The target is a bacterial bifunctional deaminase-reductase C-terminal domain-containing protein.

Target sequence: MSTSVLDMSVSLDGYVADSDDFLGGEDGERLHKWSEAEKDSGRLYEVAAGFRDEWTAAGAVLAGRRTAELMDHWGGDHAGLPIFVPSHRPPGPAARWGYPLVTYVLDGIESAMAQAKAAAGGKDVQVRGAYTAQRALEAGVLDEVQIHQIPVLLGRGRRLFDVLTKEIELEIVRVIDTPEATHIRYRVRR

Starting minibinder sequence: MTIKEFLEKLKNTDYKSVTDDELLELREEYKAVQKQFRENPTSDNALVYQRIKFKYAKIYAHVQ

A model of the two together, with the target as the first chain:
Amino acid sequence: MSTSVLDMSVSLDGYVADSDDFLGGEDGERLHKWSEAEKDSGRLYEVAAGFRDEWTAAGAVLAGRRTAELMDHWGGDHAGLPIFVPSHRPPGPAARWGYPLVTYVLDGIESAMAQAKAAAGGKDVQVRGAYTAQRALEAGVLDEVQIHQIPVLLGRGRRLFDVLTKEIELEIVRVIDTPEATHIRYRVRR
Amino acid sequence: MTIKEFLEKLKNTDYKSVTDDELLELREEYKAVQKQFRENPTSDNALVYQRIKFKYAKIYAHVQ
């Protein structure tokens, strides 16, 4: 069946963006540089291209409200993928009427994930947003965590995991080590 | 406009000076290039699309 996956670049000390958001600034550019490897970089390119293929093969997106709003809901779809937004409040005017592939789900993250997995049709559900990923972890609906650990200590920004209320055990499934990043895929243990 | 041409347009955009009308135009172009990507999702186009997403988000965030 569909697998829900958080895929996130992170500093060694756990930050995913600068203090204003995970999207902007030099910190965000540094954290994503590995994914931009060009063909003449050999294995670095092959690794980056492999992850780009994984991302392209997804079937749906589950995104936190803050992330979706900051990204303008990726213009209304994510390369044609439906987007599910768990939220306590209905969407704002632009999203409510302008984006037919965006669904705000008001009755909880379990419902949002079930709808996203149904829409994904056996393909992965990409989870976007650190807060929402943590809520999905605690609700037992996030299946896998994929981390691109960047060899940098930022000392500032938004932490990927800062609101968990309990220990959550992970199983290491795959490690790919490069000079630019250590890529680790984890399965969430029940 | 091609997906690579749109990326170059975004690279050459001074995000601090983008008006609301310019953002509306960029949004329509963004929708069009997402369709182009869906129709031809090569690894090279995925890289271009990834760069577009980050550049567009920076512009969008500043206009807000």

The structures and binding effects described here are all computed, and none comes from an experimental measurement.

The first variant, Y60E, is strongly disfavored by the calculation. In the starting design, our baseline, Y60 on binder helix 3 rests against target D72. With glutamate there, no reliable binding arrangement emerges, plausibly because a packing surface has given way to a negative charge beside another.

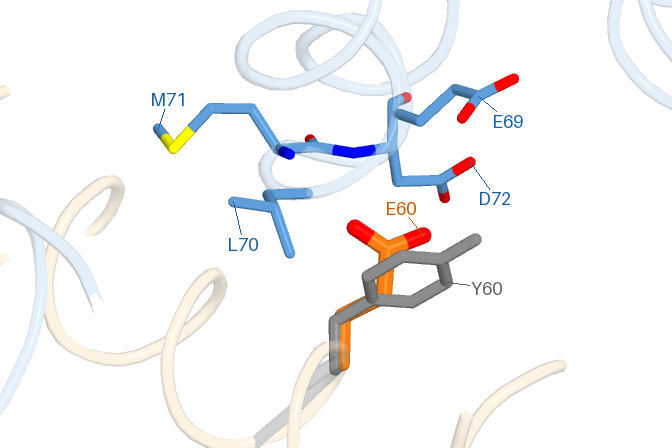
Y60E laid onto the earlier design's pose near target M71 and D72, with the old side chain gray, the new one orange and target residues blue. Here and below, any dashes link polar atoms that lie close in one sampled model; the discussion ignores those that don't recur across predictions.

A46F, also on helix 3, is predicted to destabilize the complex. The alanine sits against target R52, and phenylalanine reaches further, to W55 and T56. However, hydrogen bonds from binder S43, D44 and Q50 are lost, suggesting that the ring fits only at its neighbors' expense.

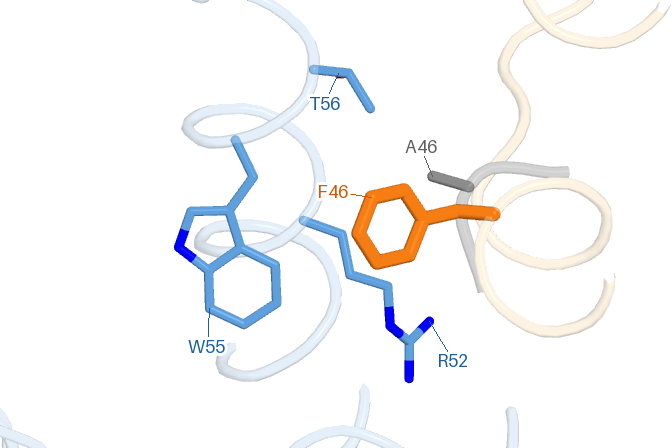
A46F with target R52, W55 and T56.

With A57G, predicted binding is reduced. Binder A57 packs against target M71, whereas glycine only grazes F22, L70 and M71. Removing the methyl group probably loosens this contact, and glycine is also a poor helix former.

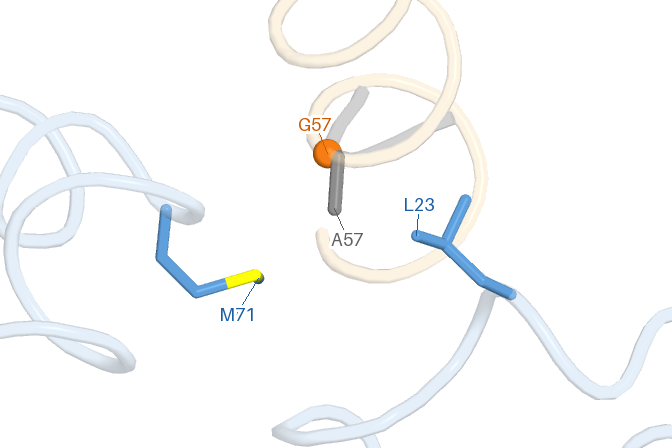
A57G with target L23 and M71.

A57L sharply reduces predicted binding. The alanine's contact with target M71 is replaced by no dependable model of the complex at all. Together with the glycine result, this suggests room for a methyl group but not for a large branched side chain.

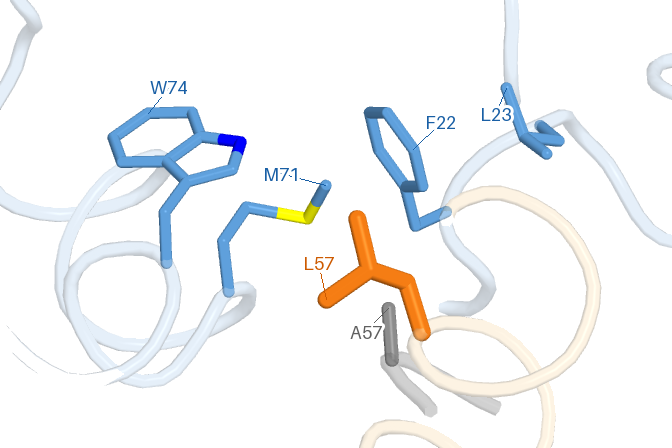
A57L with target F22, L23, M71 and W74.

Predicted binding is essentially unchanged by F54I. This helix 3 phenylalanine only brushes target L23 and H32, and isoleucine still brushes L23, so there seems little to lose. The baseline keeps F54.

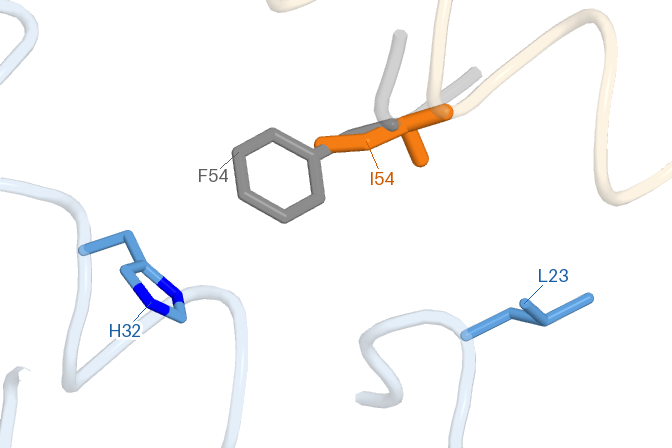
F54I with target L23 and H32.

The calculation favors K53E, which becomes the baseline. On helix 3, the lysine lies against target W74 but brings a positive charge close to R128. Glutamate keeps the W74 contact and hydrogen-bonds to target H78, and relief of the repulsion is a likely source of the gain. Binder F37, A46 and Y49 also settle against target W55, although Y49 and Q50 give up hydrogen bonds and Y30 leaves target G75.

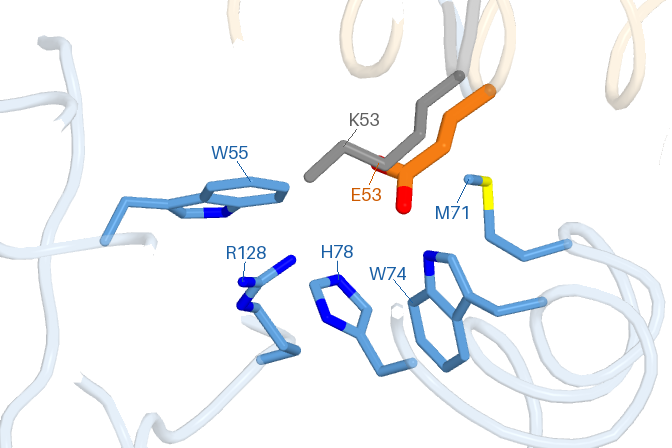
K53E with target W55, M71, W74, H78 and R128.

On this baseline, A46F is disfavored by the calculation. The alanine now touches target W55, and the ring again spans R52, W55 and T56. Binder F37, Y49 and Q50 all lose their packing on W55, so the phenylalanine appears to displace useful contacts here too.

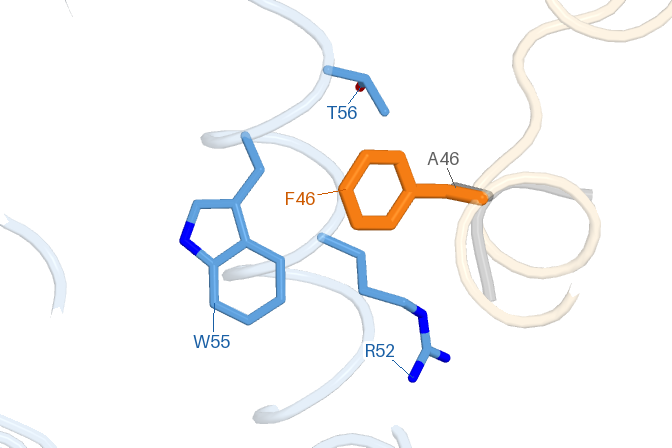
A46F with target R52, W55 and T56.

Y30H, on binder helix 2, reduces predicted binding. Tyrosine packs against target W74, while the smaller, more polar histidine hardly reaches W74 or G75. The hydrogen bond from binder E53 to target H78 also disappears. The larger ring probably helps seat this part of the interface.

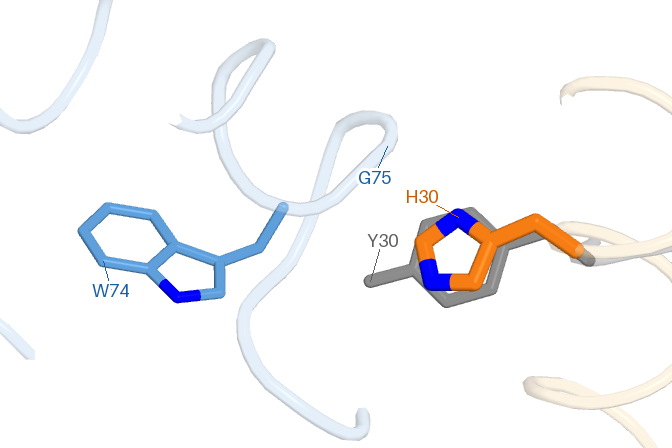
Y30H with target W74 and G75.

Q34Y is predicted to destabilize the complex severely. The glutamine, a turn further along helix 2, hydrogen-bonds to the backbone of target W74, and the tyrosine variant cannot be placed with confidence. A bulky, rigid ring may not fit so close to the target loop.

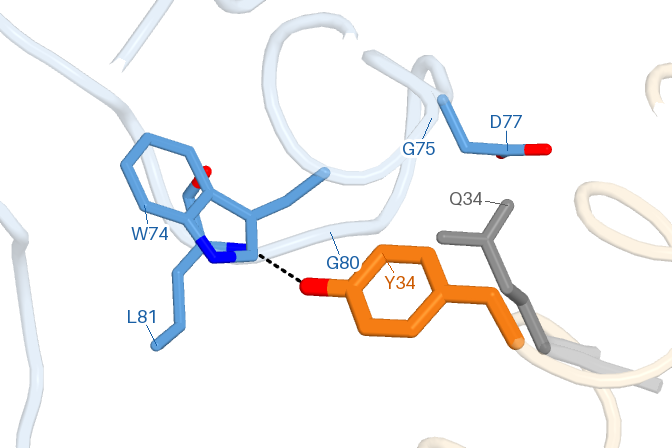
Q34Y with target W74, G75, D77, G80 and L81.

Y60L improves predicted binding and is carried forward. Where tyrosine lay against target D72, leucine packs on M71, a natural partner for an aliphatic side chain. Binder E53 gains a salt bridge to target R128 and a hydrogen bond to W74, and binder F54 meets target H32. These gains apparently outweigh the loss of hydrogen bonds from binder R27 and Y56 and of A46's contact with target W55. Given the glutamate result, position 60 seems to need a nonpolar surface.

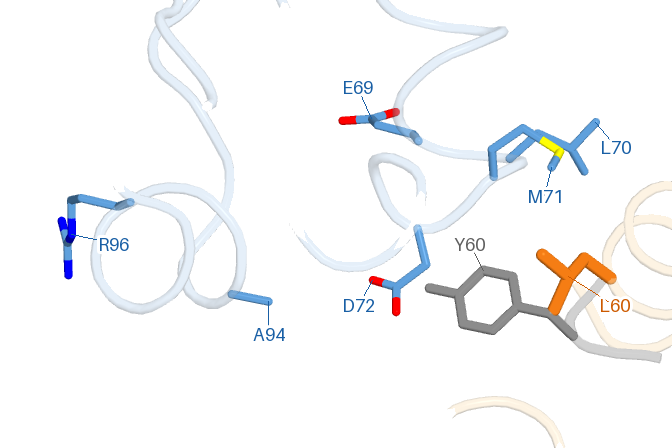
Y60L with target E69, L70, M71, D72, A94 and R96.

The calculation strongly disfavors Y49W. This helix 3 tyrosine contacts both W55 and A79 of the target, while tryptophan keeps only W55. Binder A46 also leaves target R52, and E53 loses its hydrogen bond to target W74. The wider indole may be the wrong shape for the space.

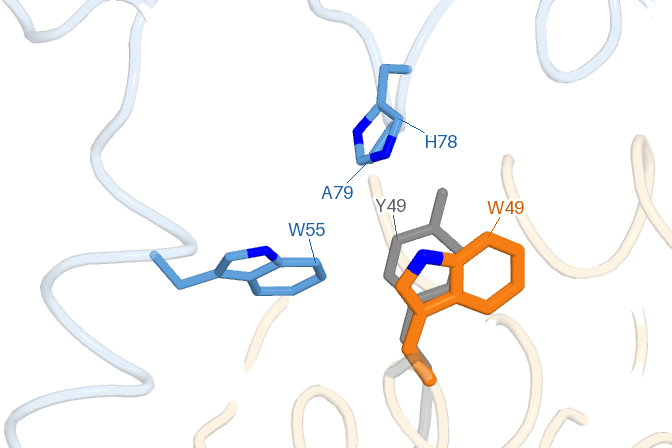
Y49W with target W55, H78 and A79.

Predicted binding falls steeply with F37Y. From helix 2, the phenylalanine also touches target W55 and A79. Tyrosine retains only A79, and binder Y49 comes off W55 as well. The added hydroxyl is presumably hard to accommodate in this nonpolar cluster.

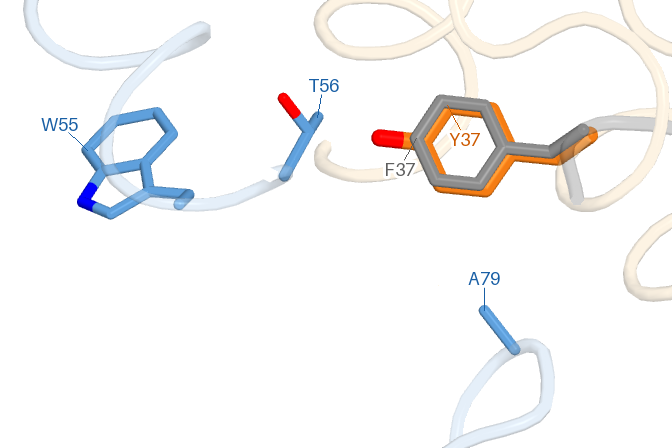
F37Y with target W55, T56 and A79.

Q34S leaves predicted binding about the same, and the baseline retains glutamine. Serine gives up the hydrogen bonds to the backbone of target W74 and A79 and keeps only a glancing contact with A79, while binder Y56 gains packing on target M71. Those bonds therefore look dispensable, and the trouble with tyrosine was more likely its bulk.

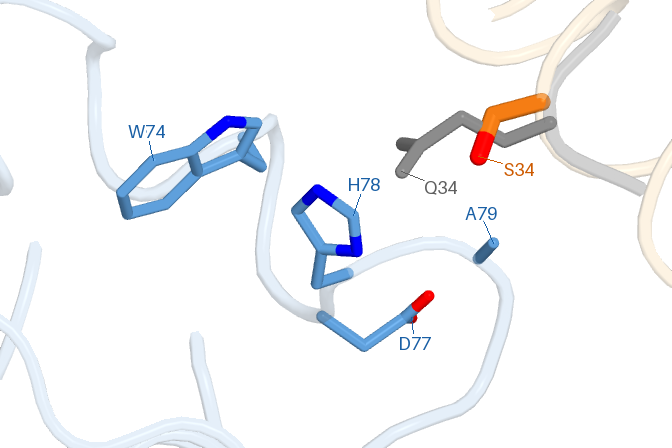
Q34S with target W74, D77, H78 and A79.

R27K is predicted to stabilize the complex and joins the baseline. The helix 2 arginine forms a salt bridge with target D72, which lysine preserves while also packing against that residue. A closer fit may account for the gain, though the difference in contacts is small.

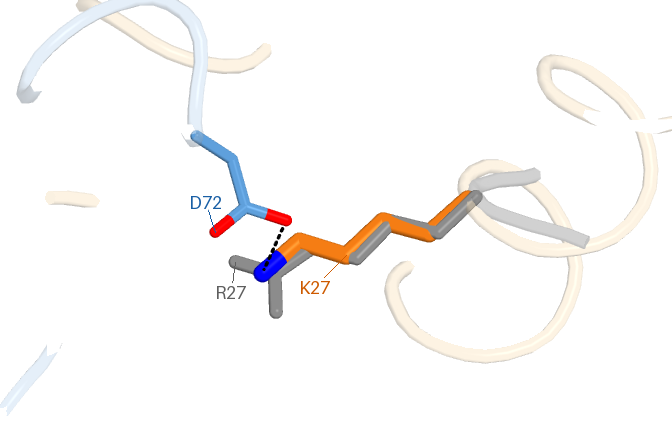
R27K with target D72.

With K27 in place, Y49W is predicted to destabilize the complex markedly. Tryptophan again holds target W55 and lets go of A79. Binder R51 gains a salt bridge to target E38, but S43 loses its hydrogen bonds to target R52, and Q64 its bond to the L70 backbone. The lost A79 contact is common to both tryptophan variants, which points to the value of bridging W55 and A79.

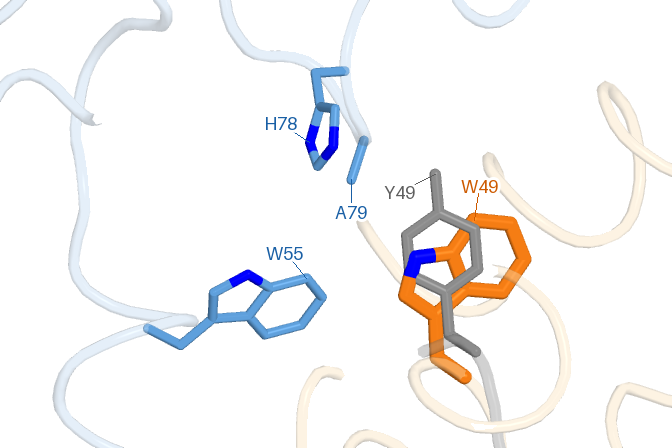
Y49W with target W55, H78 and A79.

For K55E, predicted binding is effectively unchanged, so the lysine stays. Its salt bridge from helix 3 to target E29 becomes a pairing of like charges, and binder K31 loses a hydrogen bond to the target G75 backbone. The contacts do not explain why this costs so little.

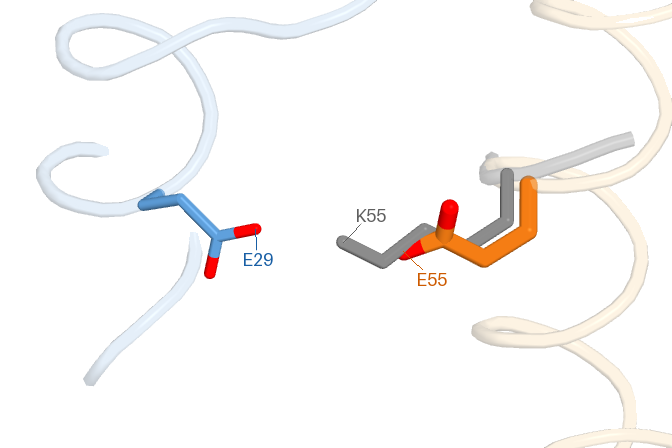
K55E with target E29.

R38F is heavily disfavored by the calculation. In the baseline, this helix 2 arginine packs on target A79, and phenylalanine covers both A79 and G80. Binder K31 gains a bond to the target D77 backbone and F37 meets target T56, but F37 leaves A79, Q34 loses its bond to D77, and S43 loses its backbone bond to target R52. The ring may shift the binder against the loop, and it also removes a positive charge near the acidic D77.

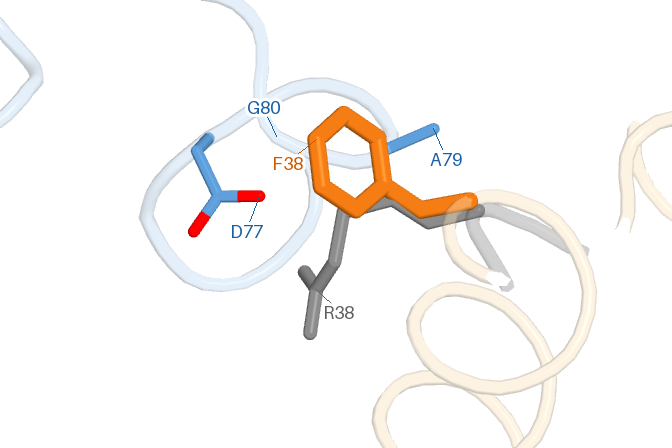
R38F with target D77, A79 and G80.

The best design overall combines K53E, Y60L and R27K. It has a confidently modelled interface, and its predicted binding is greatly improved over the start.

Final sequence: MTIKEFLEKLKNTDYKSVTDDELLELKEEYKAVQKQFRENPTSDNALVYQRIEFKYAKILAHVQ

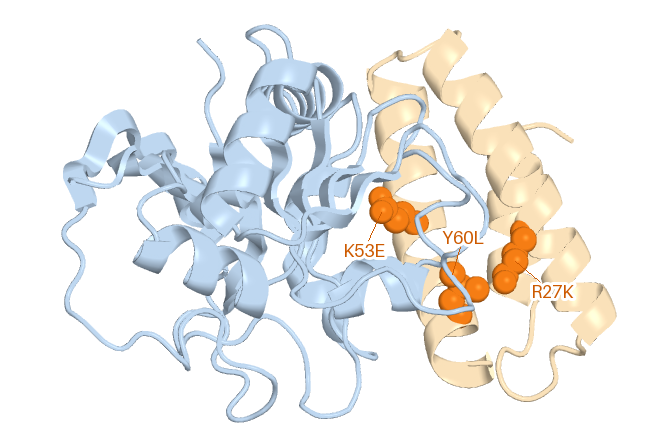
The final complex, with the target pale blue, the binder pale orange and the side chains that differ from the start as orange spheres.

Against this target, the predictions favor a close fit from binder helices 2 and 3. The aromatic core uses F37 and Y49 to span target W55 and A79, and Y30 to cover target W74. Around target M71, they favor alanine at binder position 57 and leucine at 60. The preferred charges are glutamate at 53, facing target R128 and H78, and lysine at 27, facing target D72. Position 46 does better with alanine and 38 with arginine than either does with phenylalanine. There is more latitude at 34, which accepts serine, at 54, which accepts isoleucine, and at 55, which accepts a charge reversal.

The predictions argue against extra bulk at binder positions 34, 46, 49 and 57, a hydroxyl at 37, and shrinking the side chain at 30 or 57. They also discourage an acid at 60 or a lysine at 53. A larger side chain that touches more of the target is a poor trade when its neighbors lose their contacts.